# A helical minibinder against a bacterial PIN domain nuclease

The starting design is a 63-residue minibinder whose two helices, joined by a loop, lie against a mostly helical patch of a bacterial PIN domain nuclease.

Target sequence: MRLLLDTHALIWWVLENPLLSPKASAAIADTANDVLVSAASAWEISIKHKIGKLPPEAVVLAGDVAKAVASGGFVELPVTMIHGQMAGALDGHHKDPFDRMLIAQALCEELTLVSNETRFDTYGVTRLW

Starting binder sequence: SMTQEEAIIEYIADLLRRKERMLEGPPSEEEKKIIPVIERLVERLKKTLKVAQEERKARERNQ

This is the structural model for those sequences.
Amino acid sequence: MRLLLDTHALIWWVLENPLLSPKASAAIADTANDVLVSAASAWEISIKHKIGKLPPEAVVLAGDVAKAVASGGFVELPVTMIHGQMAGALDGHHKDPFDRMLIAQALCEELTLVSNETRFDTYGVTRLW
Amino acid sequence: SMTQEEAIIEYIADLLRRKERMLEGPPSEEEKKIIPVIERLVERLKKTLKVAQEERKARERNQ
Repeated sequence: MRLLLDTHALIWWVLENPLLSPKASAAIADTANDVLVSAASAWEISIKHKIGKLPPEAVVLAGDVAKAVASGGFVELPVTMIHGQMAGALDGHHKDPFDRMLIAQALCEELTLVSNETRFDTYGVTRLW
Repeated sequence: SMTQEEAIIEYIADLLRRKERMLEGPPSEEEKKIIPVIERLVERLKKTLKVAQEERKARERNQ
């Protein structure tokens, strides 16, 4: 499978947080899967840290998200113009721009989104949790 | 283009430097929460490094 981590899944993976489901944890650890992390998650982590909204334990990621991603053997997923256009065009009123970008990238690149957010299902994303 | 092993080694070094700076004086309440997280993450990264090194050596033996 080609997996796209949502931002919380990335944070919980790095911190070994038990809020990451056993199914998600097993899928991320399986070397048969390609695990991707969006540049949108790096932006979300960086801005939340800057504005004081990042939990203290997650601060270990804010220093260098790219290094944490590389340390996991994960692949960076850049944001493209097509991703940006898709995110802007999504139906519904999901307000979080980072979530909209992850949904758009999952649709455009045919990725399985690793997320506990059931509201993403209404966009036709394949979701694993 | 950093390898996984190089990324792990550098991340451990960065985390330990951050912990060292926090311990130069009395840690703040926030730092008290972060230090144990750093310690657990470093321990996990050391295990991941060992696995990555063993996998690389196995591939080199099969070439």

On the binder's first helix, Gln4, Ala7 and Ile8 gather around target Ser71, while Glu10 and Tyr11 lie against target Lys67. Farther along, binder Leu15 meets target Val60, and binder Arg18 hydrogen-bonds to the backbone of target Val59 and Val60.

On the second helix, Glu30, Lys33, Ile34 and Val37 cover the target stretch from Pro56 to Val60. Binder Leu41 touches target Val14 and Val60, and binder Arg44 reaches target Trp13, Val14 and Glu16.

Each candidate carries one mutation and is compared with the parent, the best design so far. All structures and effects on binding described here are computed predictions, not measurements.

## The middle of the first helix and the ends of the second

Y11E is predicted to diminish binding sharply. In the parent, binder Tyr11 rests against target Lys67 and Ala68 and hydrogen-bonds to the backbone of Val60. With glutamate there, the binder cannot be placed with confidence. A negative charge near a lysine might look attractive, but glutamate has neither the broad ring nor the hydroxyl donor, and their loss probably outweighs any attraction.

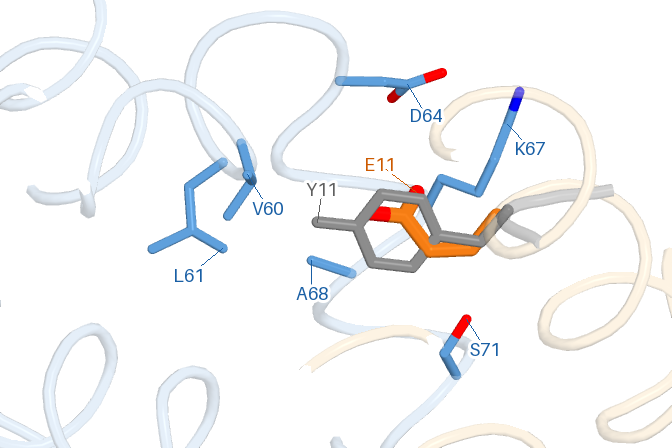
Y11E laid onto the parent's pose, with the old side chain in gray, the new one in orange, and target residues including Val60, Lys67 and Ala68 in blue. Dashes in these pictures mark polar contacts in a single prediction; the text counts only contacts that most of the models share.

E30D scores above the parent and is carried forward. Near the start of the binder's second helix, aspartate touches target Pro56 just as glutamate did, keeping the charge on a shorter side chain. Elsewhere, binder Arg18 loses its hydrogen bond to the backbone of target Val60, and binder Leu41 loses contact with target Val14. These changes do not explain the predicted gain.

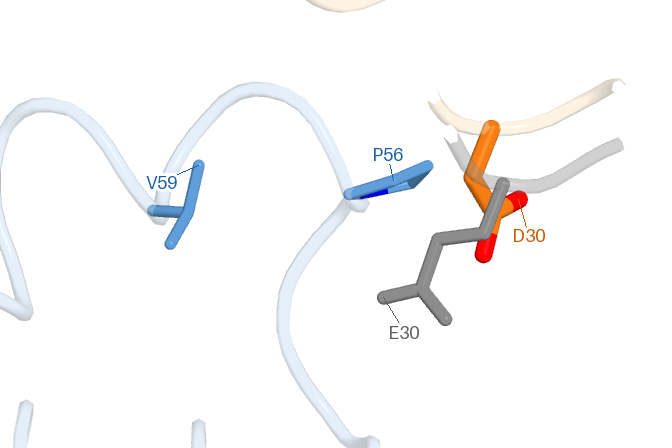
E30D beside target Pro56 and Val59.

Q53I is disfavored by the calculation. This position lies late in the binder's second helix, where neither glutamine nor isoleucine keeps a steady hold on the target. The Arg18 and Leu41 contacts just lost return, while binder Arg44 stops resting against target Val14. The effect appears indirect, and its cause is unclear.

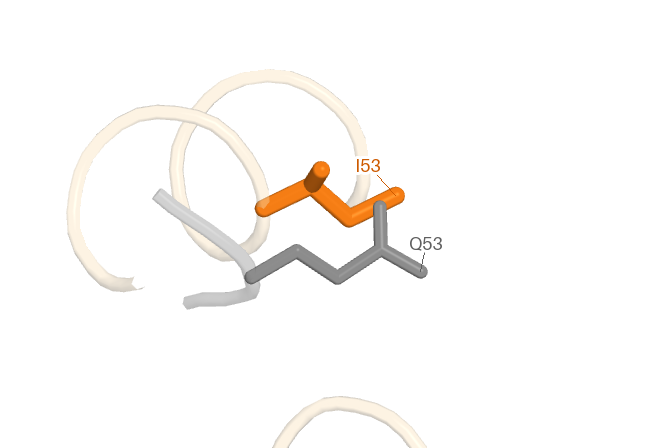
Q53I, with no target residue close enough to draw.

## Facing target Pro56, Val59 and Ser71

With I34T, predicted binding is reduced. Binder Ile34, on the second helix, lies against the nonpolar target residues Pro56 and Val59. Threonine trades that packing for a hydrogen bond to the Pro56 backbone. Polar groups must give up water to bond with each other, so in this parent the new bond may not repay the lost packing.

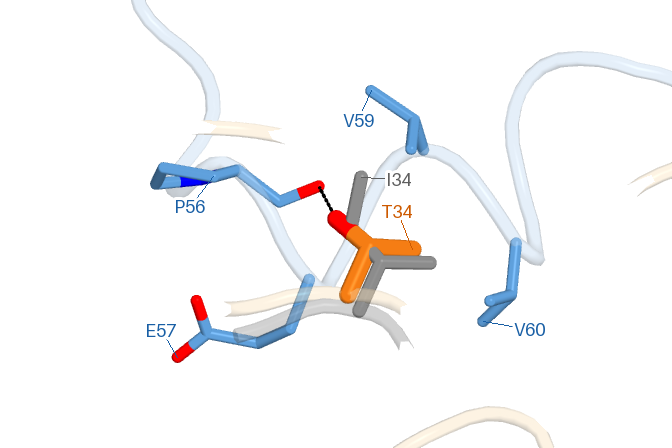
I34T among target Pro56, Glu57, Val59 and Val60.

A7L brings a large predicted loss. Ala7, on the binder's first helix, sits against target Ala70, close enough for its own backbone to hydrogen-bond to target Ser71. The leucine candidate has no reliably predicted binding position. The likely reason is crowding: where the main chain comes this near the target, a methyl group fits but a bulky, branched side chain may not.

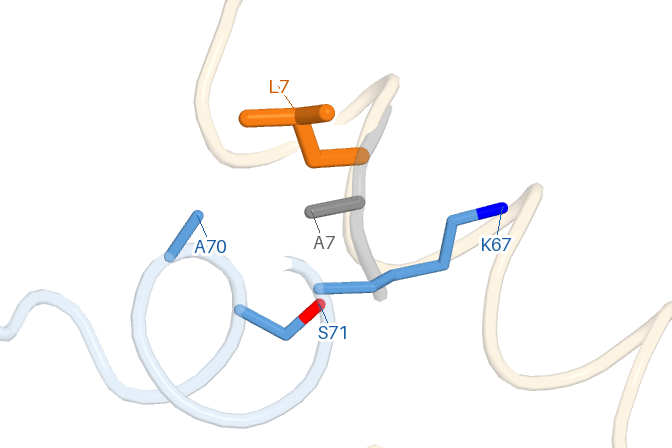
A7L with target Lys67, Ala70 and Ser71.

R18L is predicted to boost binding, and it joins E30D in the parent. By this stage, Arg18 on the binder's first helix only grazes target Val59 and Gly63, and leucine likewise just brushes Val59. Leucine favors helices and may suit a nonpolar neighbor better than a long, charged side chain does, although such light contact cannot establish the cause.

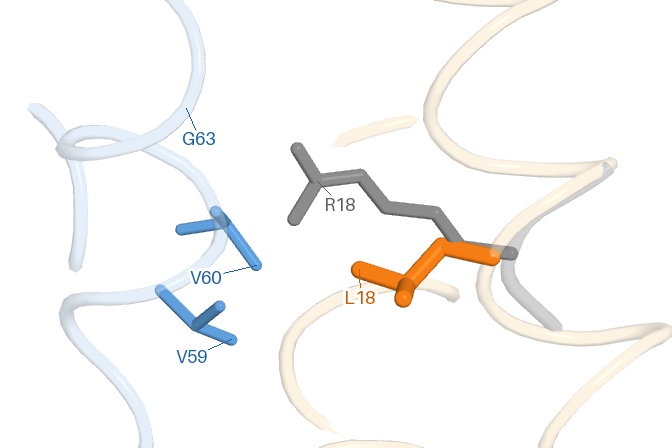
R18L near target Val59, Val60 and Gly63.

## Around target Glu57 and Val60

I34T, now made in the parent carrying Leu18, leaves predicted binding about the same, and Ile34 stays. The threonine again gives up packing against target Pro56 and Val59, but this time it settles against target Glu57. The cost of a mutation can therefore depend on the rest of the design, and isoleucine does not seem indispensable here.

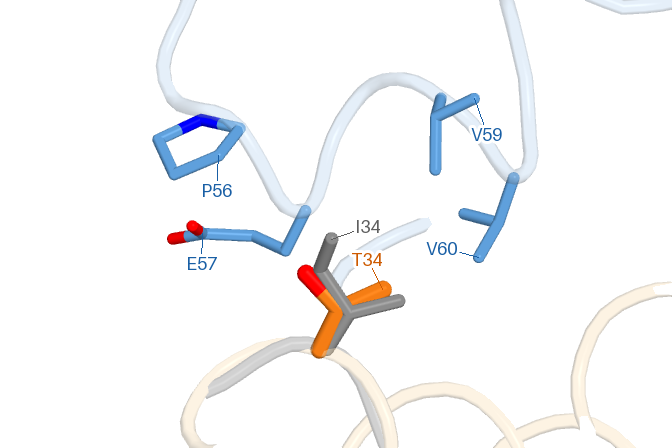
I34T in the Leu18 parent, with target Pro56, Glu57, Val59 and Val60.

V37A scores level with the parent and is not kept. Val37, on the binder's second helix, touches target Glu57 and Val60, whereas alanine reaches only Glu57. Meanwhile binder Leu41 gains contact with target Val14, which may make up for the smaller side chain.

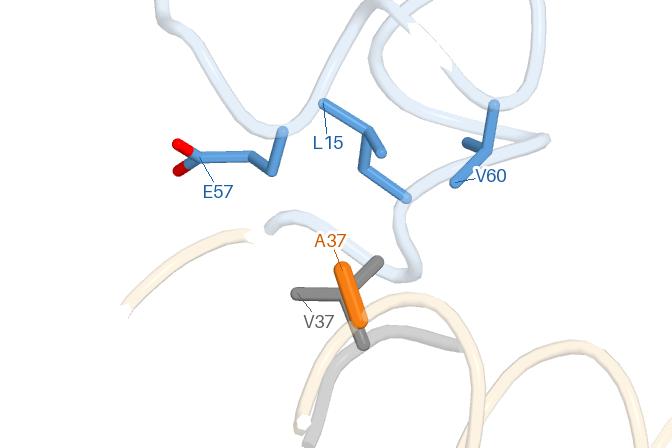
V37A beside target Leu15, Glu57 and Val60.

Y11V is strongly disfavored by the calculation. Where binder Tyr11 spans the target from the Val60 backbone to Lys67 and Ala68, valine leaves the placement of the whole binder uncertain. Since an uncharged replacement also fares badly, charge alone is unlikely to explain the earlier Y11E result. The position seems to need the reach and flat surface of a ring.

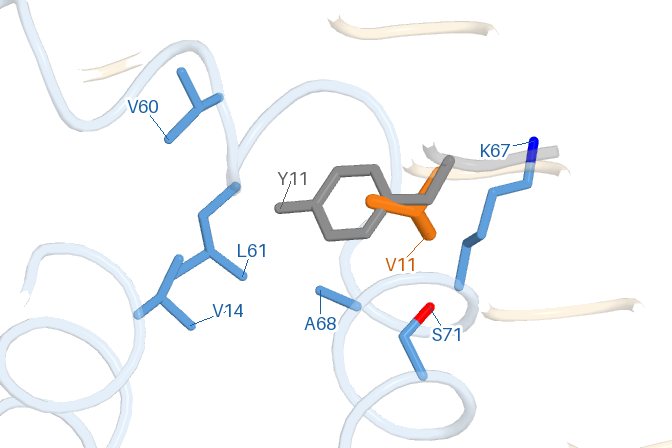
Y11V laid onto the parent's pose, with target residues including Val60, Lys67 and Ala68.

## The binder's loop and second helix

G25S leaves predicted binding essentially unchanged, so the parent keeps glycine. Neither residue makes lasting contact with the target from this spot in the binder's connecting loop. Serine allows fewer backbone shapes than glycine, but the loop apparently accommodates it.

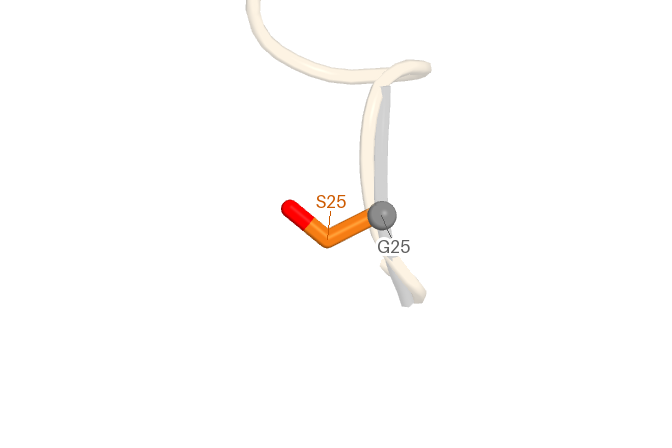
G25S in the binder's loop, with no target residue near enough to show.

E54A produces neither a predicted gain nor a loss and is set aside. Late in the binder's second helix, glutamate and alanine alike lack a steady target partner. A hydrogen bond appears between the backbone of binder Ile8 and target Ser71, a reminder that an added contact in a model need not improve the outcome.

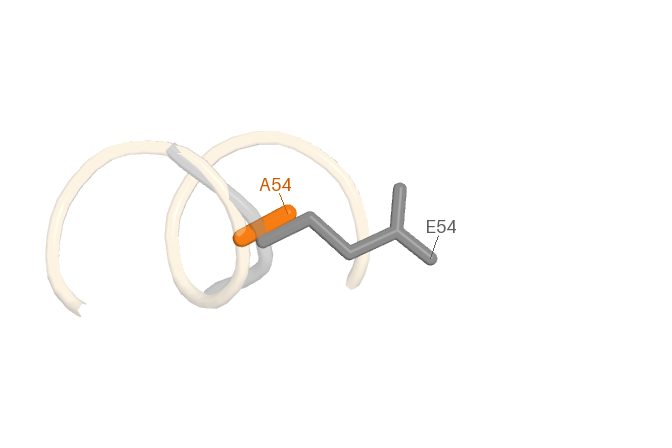
E54A, with no target residue within drawing range.

I38E scores about the same as the parent, which stays in place. Binder Ile38, on the second helix, only skims target Val60, and so does glutamate. The Ile8 backbone bond to target Ser71 appears again and binder Tyr11 also meets Ser71, while binder Val37 loses target Val60. The charge is probably tolerated because little of this side chain is buried against the target.

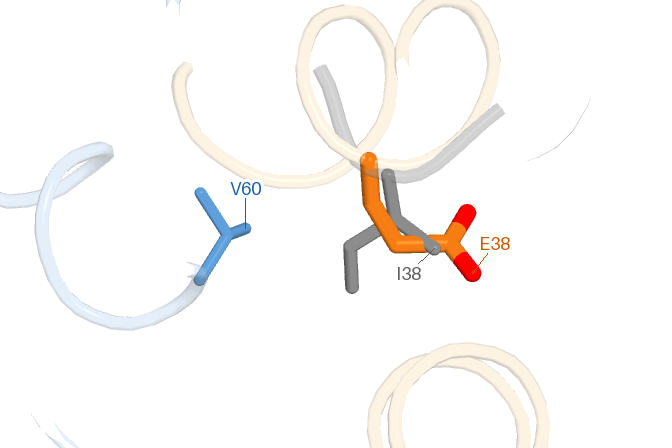
I38E next to target Val60.

## Around target Ala68 and Ser71

With L45S, predicted binding is greatly reduced. Leu45, on the binder's second helix, makes only glancing contact with target Ser71, and serine forms a hydrogen bond to it. Other contacts appear too: binder Tyr11 with target Ser71, binder Arg44 with target Trp13, and a salt bridge from binder Arg40 to target Glu16.

However, binder Gln4 loses its hydrogen bond to the target's Ser71 backbone and its packing against Ser71 and Gly73. One plausible reading is that Leu45 helps hold the binder's helices together and so positions Gln4. A residue can matter a great deal while hardly touching the target itself.

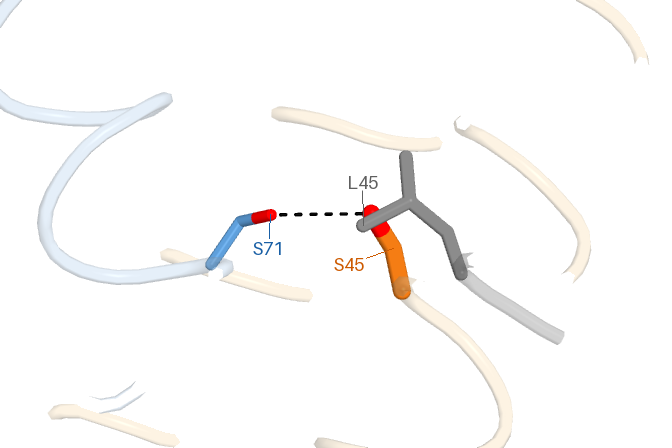
L45S beside target Ser71.

Y11F scores below the parent. Phenylalanine keeps the ring against target Lys67 and Ala68 but has no hydroxyl to bond with the Val60 backbone. Nearby, binder Ala7 exchanges its backbone hydrogen bond to target Ser71 for simple packing, binder Val37 loses target Val60, and binder Leu41 gains target Val14. The predicted loss is milder than with glutamate or valine, suggesting that the ring does much of the work and the hydroxyl adds to it.

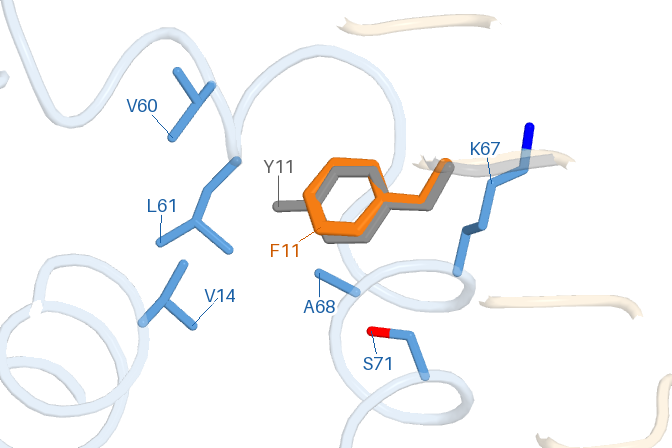
Y11F among target residues including Val60, Lys67, Ala68 and Ser71.

## The C-terminal ends of the binder's helices

V51I makes no appreciable difference to predicted binding and is not carried forward. It slightly enlarges a nonpolar side chain on the binder's second helix, and neither version engages the target consistently.

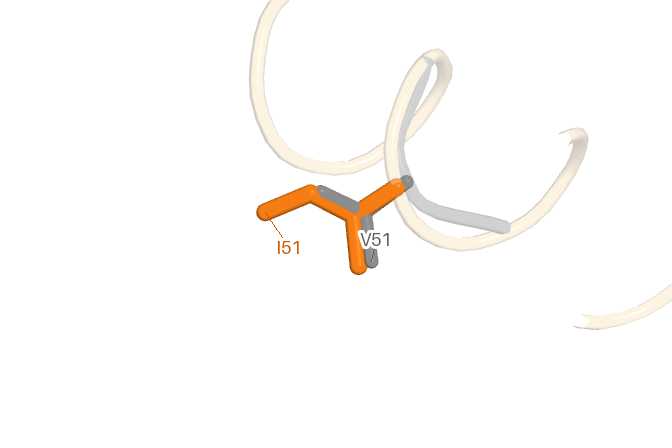
V51I, with no target residue close enough to appear.

E24A is neither favored nor disfavored by the calculation, leaving the parent as it is. At the end of the binder's first helix, neither residue has a stable target contact. As at position 54, the negative charge seems to contribute little to the interface.

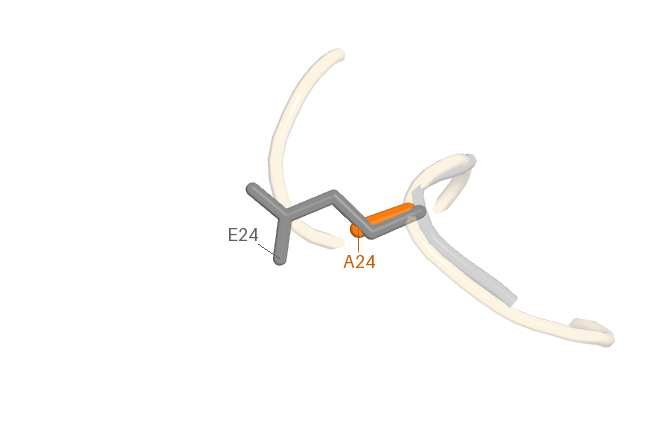
E24A, with the target too distant to be drawn.

## Facing target Lys67 and Glu57

E10P scores far below the parent. Binder Glu10 lies against target Lys67 and, in this parent, forms a salt bridge with it. Proline keeps the touch but loses the charge pairing, and binder Arg44 no longer rests against target Val14. Proline also lacks the backbone NH that a helix uses for hydrogen bonding, so it may distort the first helix right beside Tyr11. This candidate cannot separate the charge effect from the backbone effect.

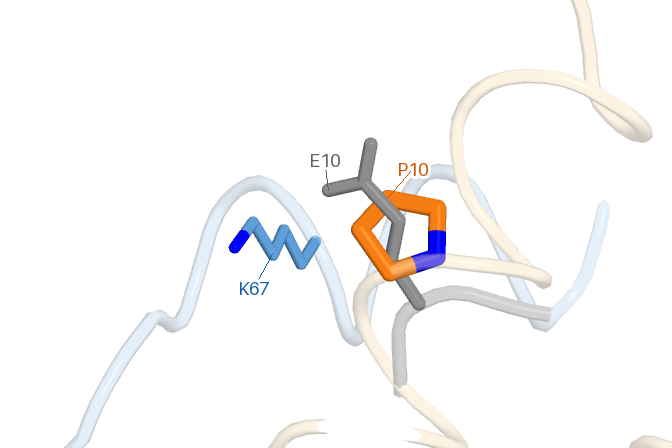
E10P facing target Lys67.

V37Y is predicted to diminish binding. On the binder's second helix, tyrosine keeps valine's contact with target Glu57 but reaches Leu15 in place of Val60, while binder Tyr11 gains contact with target Ser71. Losing Val60 is unlikely to be the whole explanation, because alanine loses it without penalty. More probably, the large ring fits this space awkwardly.

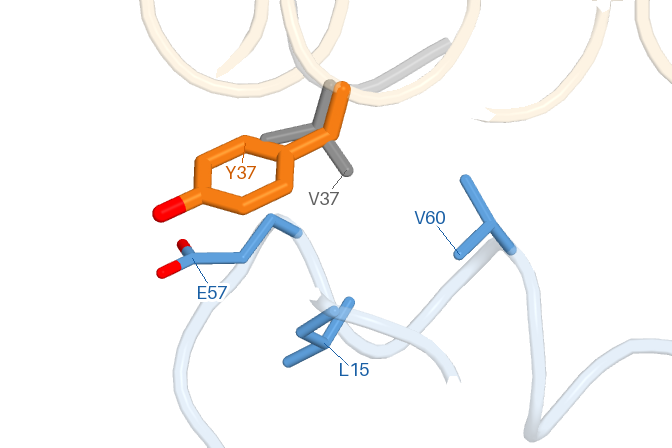
V37Y with target Leu15, Glu57 and Val60.

## The whole interface

The best design carries E30D and R18L, and its predicted binding is greatly improved over the start.

Final binder sequence: SMTQEEAIIEYIADLLRLKERMLEGPPSEDEKKIIPVIERLVERLKKTLKVAQEERKARERNQ

Its interface is modelled with confidence and retains most of the original contacts. It also has salt bridges absent at the start, from binder Glu10 and Asp14 to target Lys67 and from binder Arg44 to target Glu16. Neither mutated residue takes part in them directly.

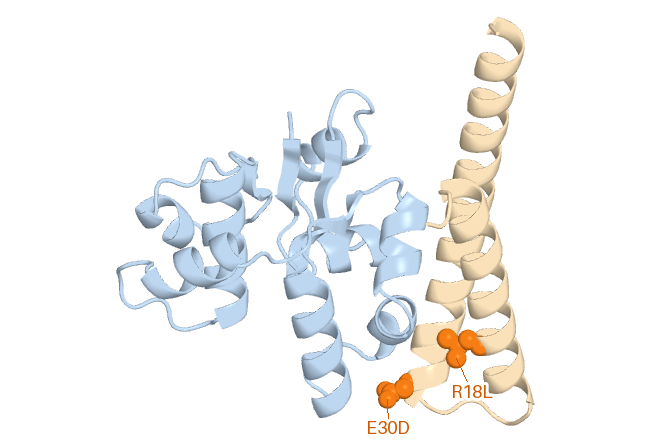
The final complex, with the target in pale blue, the binder in pale orange, and the side chains changed by R18L and E30D as orange spheres.

The predictions favor a binder whose first helix fits closely against this target. That means tyrosine at position 11, with its ring against target Lys67 and Ala68 and its hydroxyl at the Val60 backbone. It also means a small residue at position 7 and a helix-compatible, probably acidic one at position 10. Binder Gln4, Ile8, Asp14, Leu15, Leu41 and Arg44 complete the modelled interface, though no candidate tests them.

At the edges, the calculation prefers leucine to arginine at binder position 18 and aspartate to glutamate at 30. On the second helix it favors a small nonpolar side chain at 37 and leucine at 45, the latter perhaps as internal support. Isoleucine is the safer choice at 34, where threonine is neutral at best.

The changes to avoid are removing the ring or hydroxyl at binder position 11, adding bulk at 7 or 37, and placing proline at 10, serine at 45 or isoleucine at 53. The mutations tried at 24, 25, 38, 51 and 54 are tolerated but offer no predicted gain.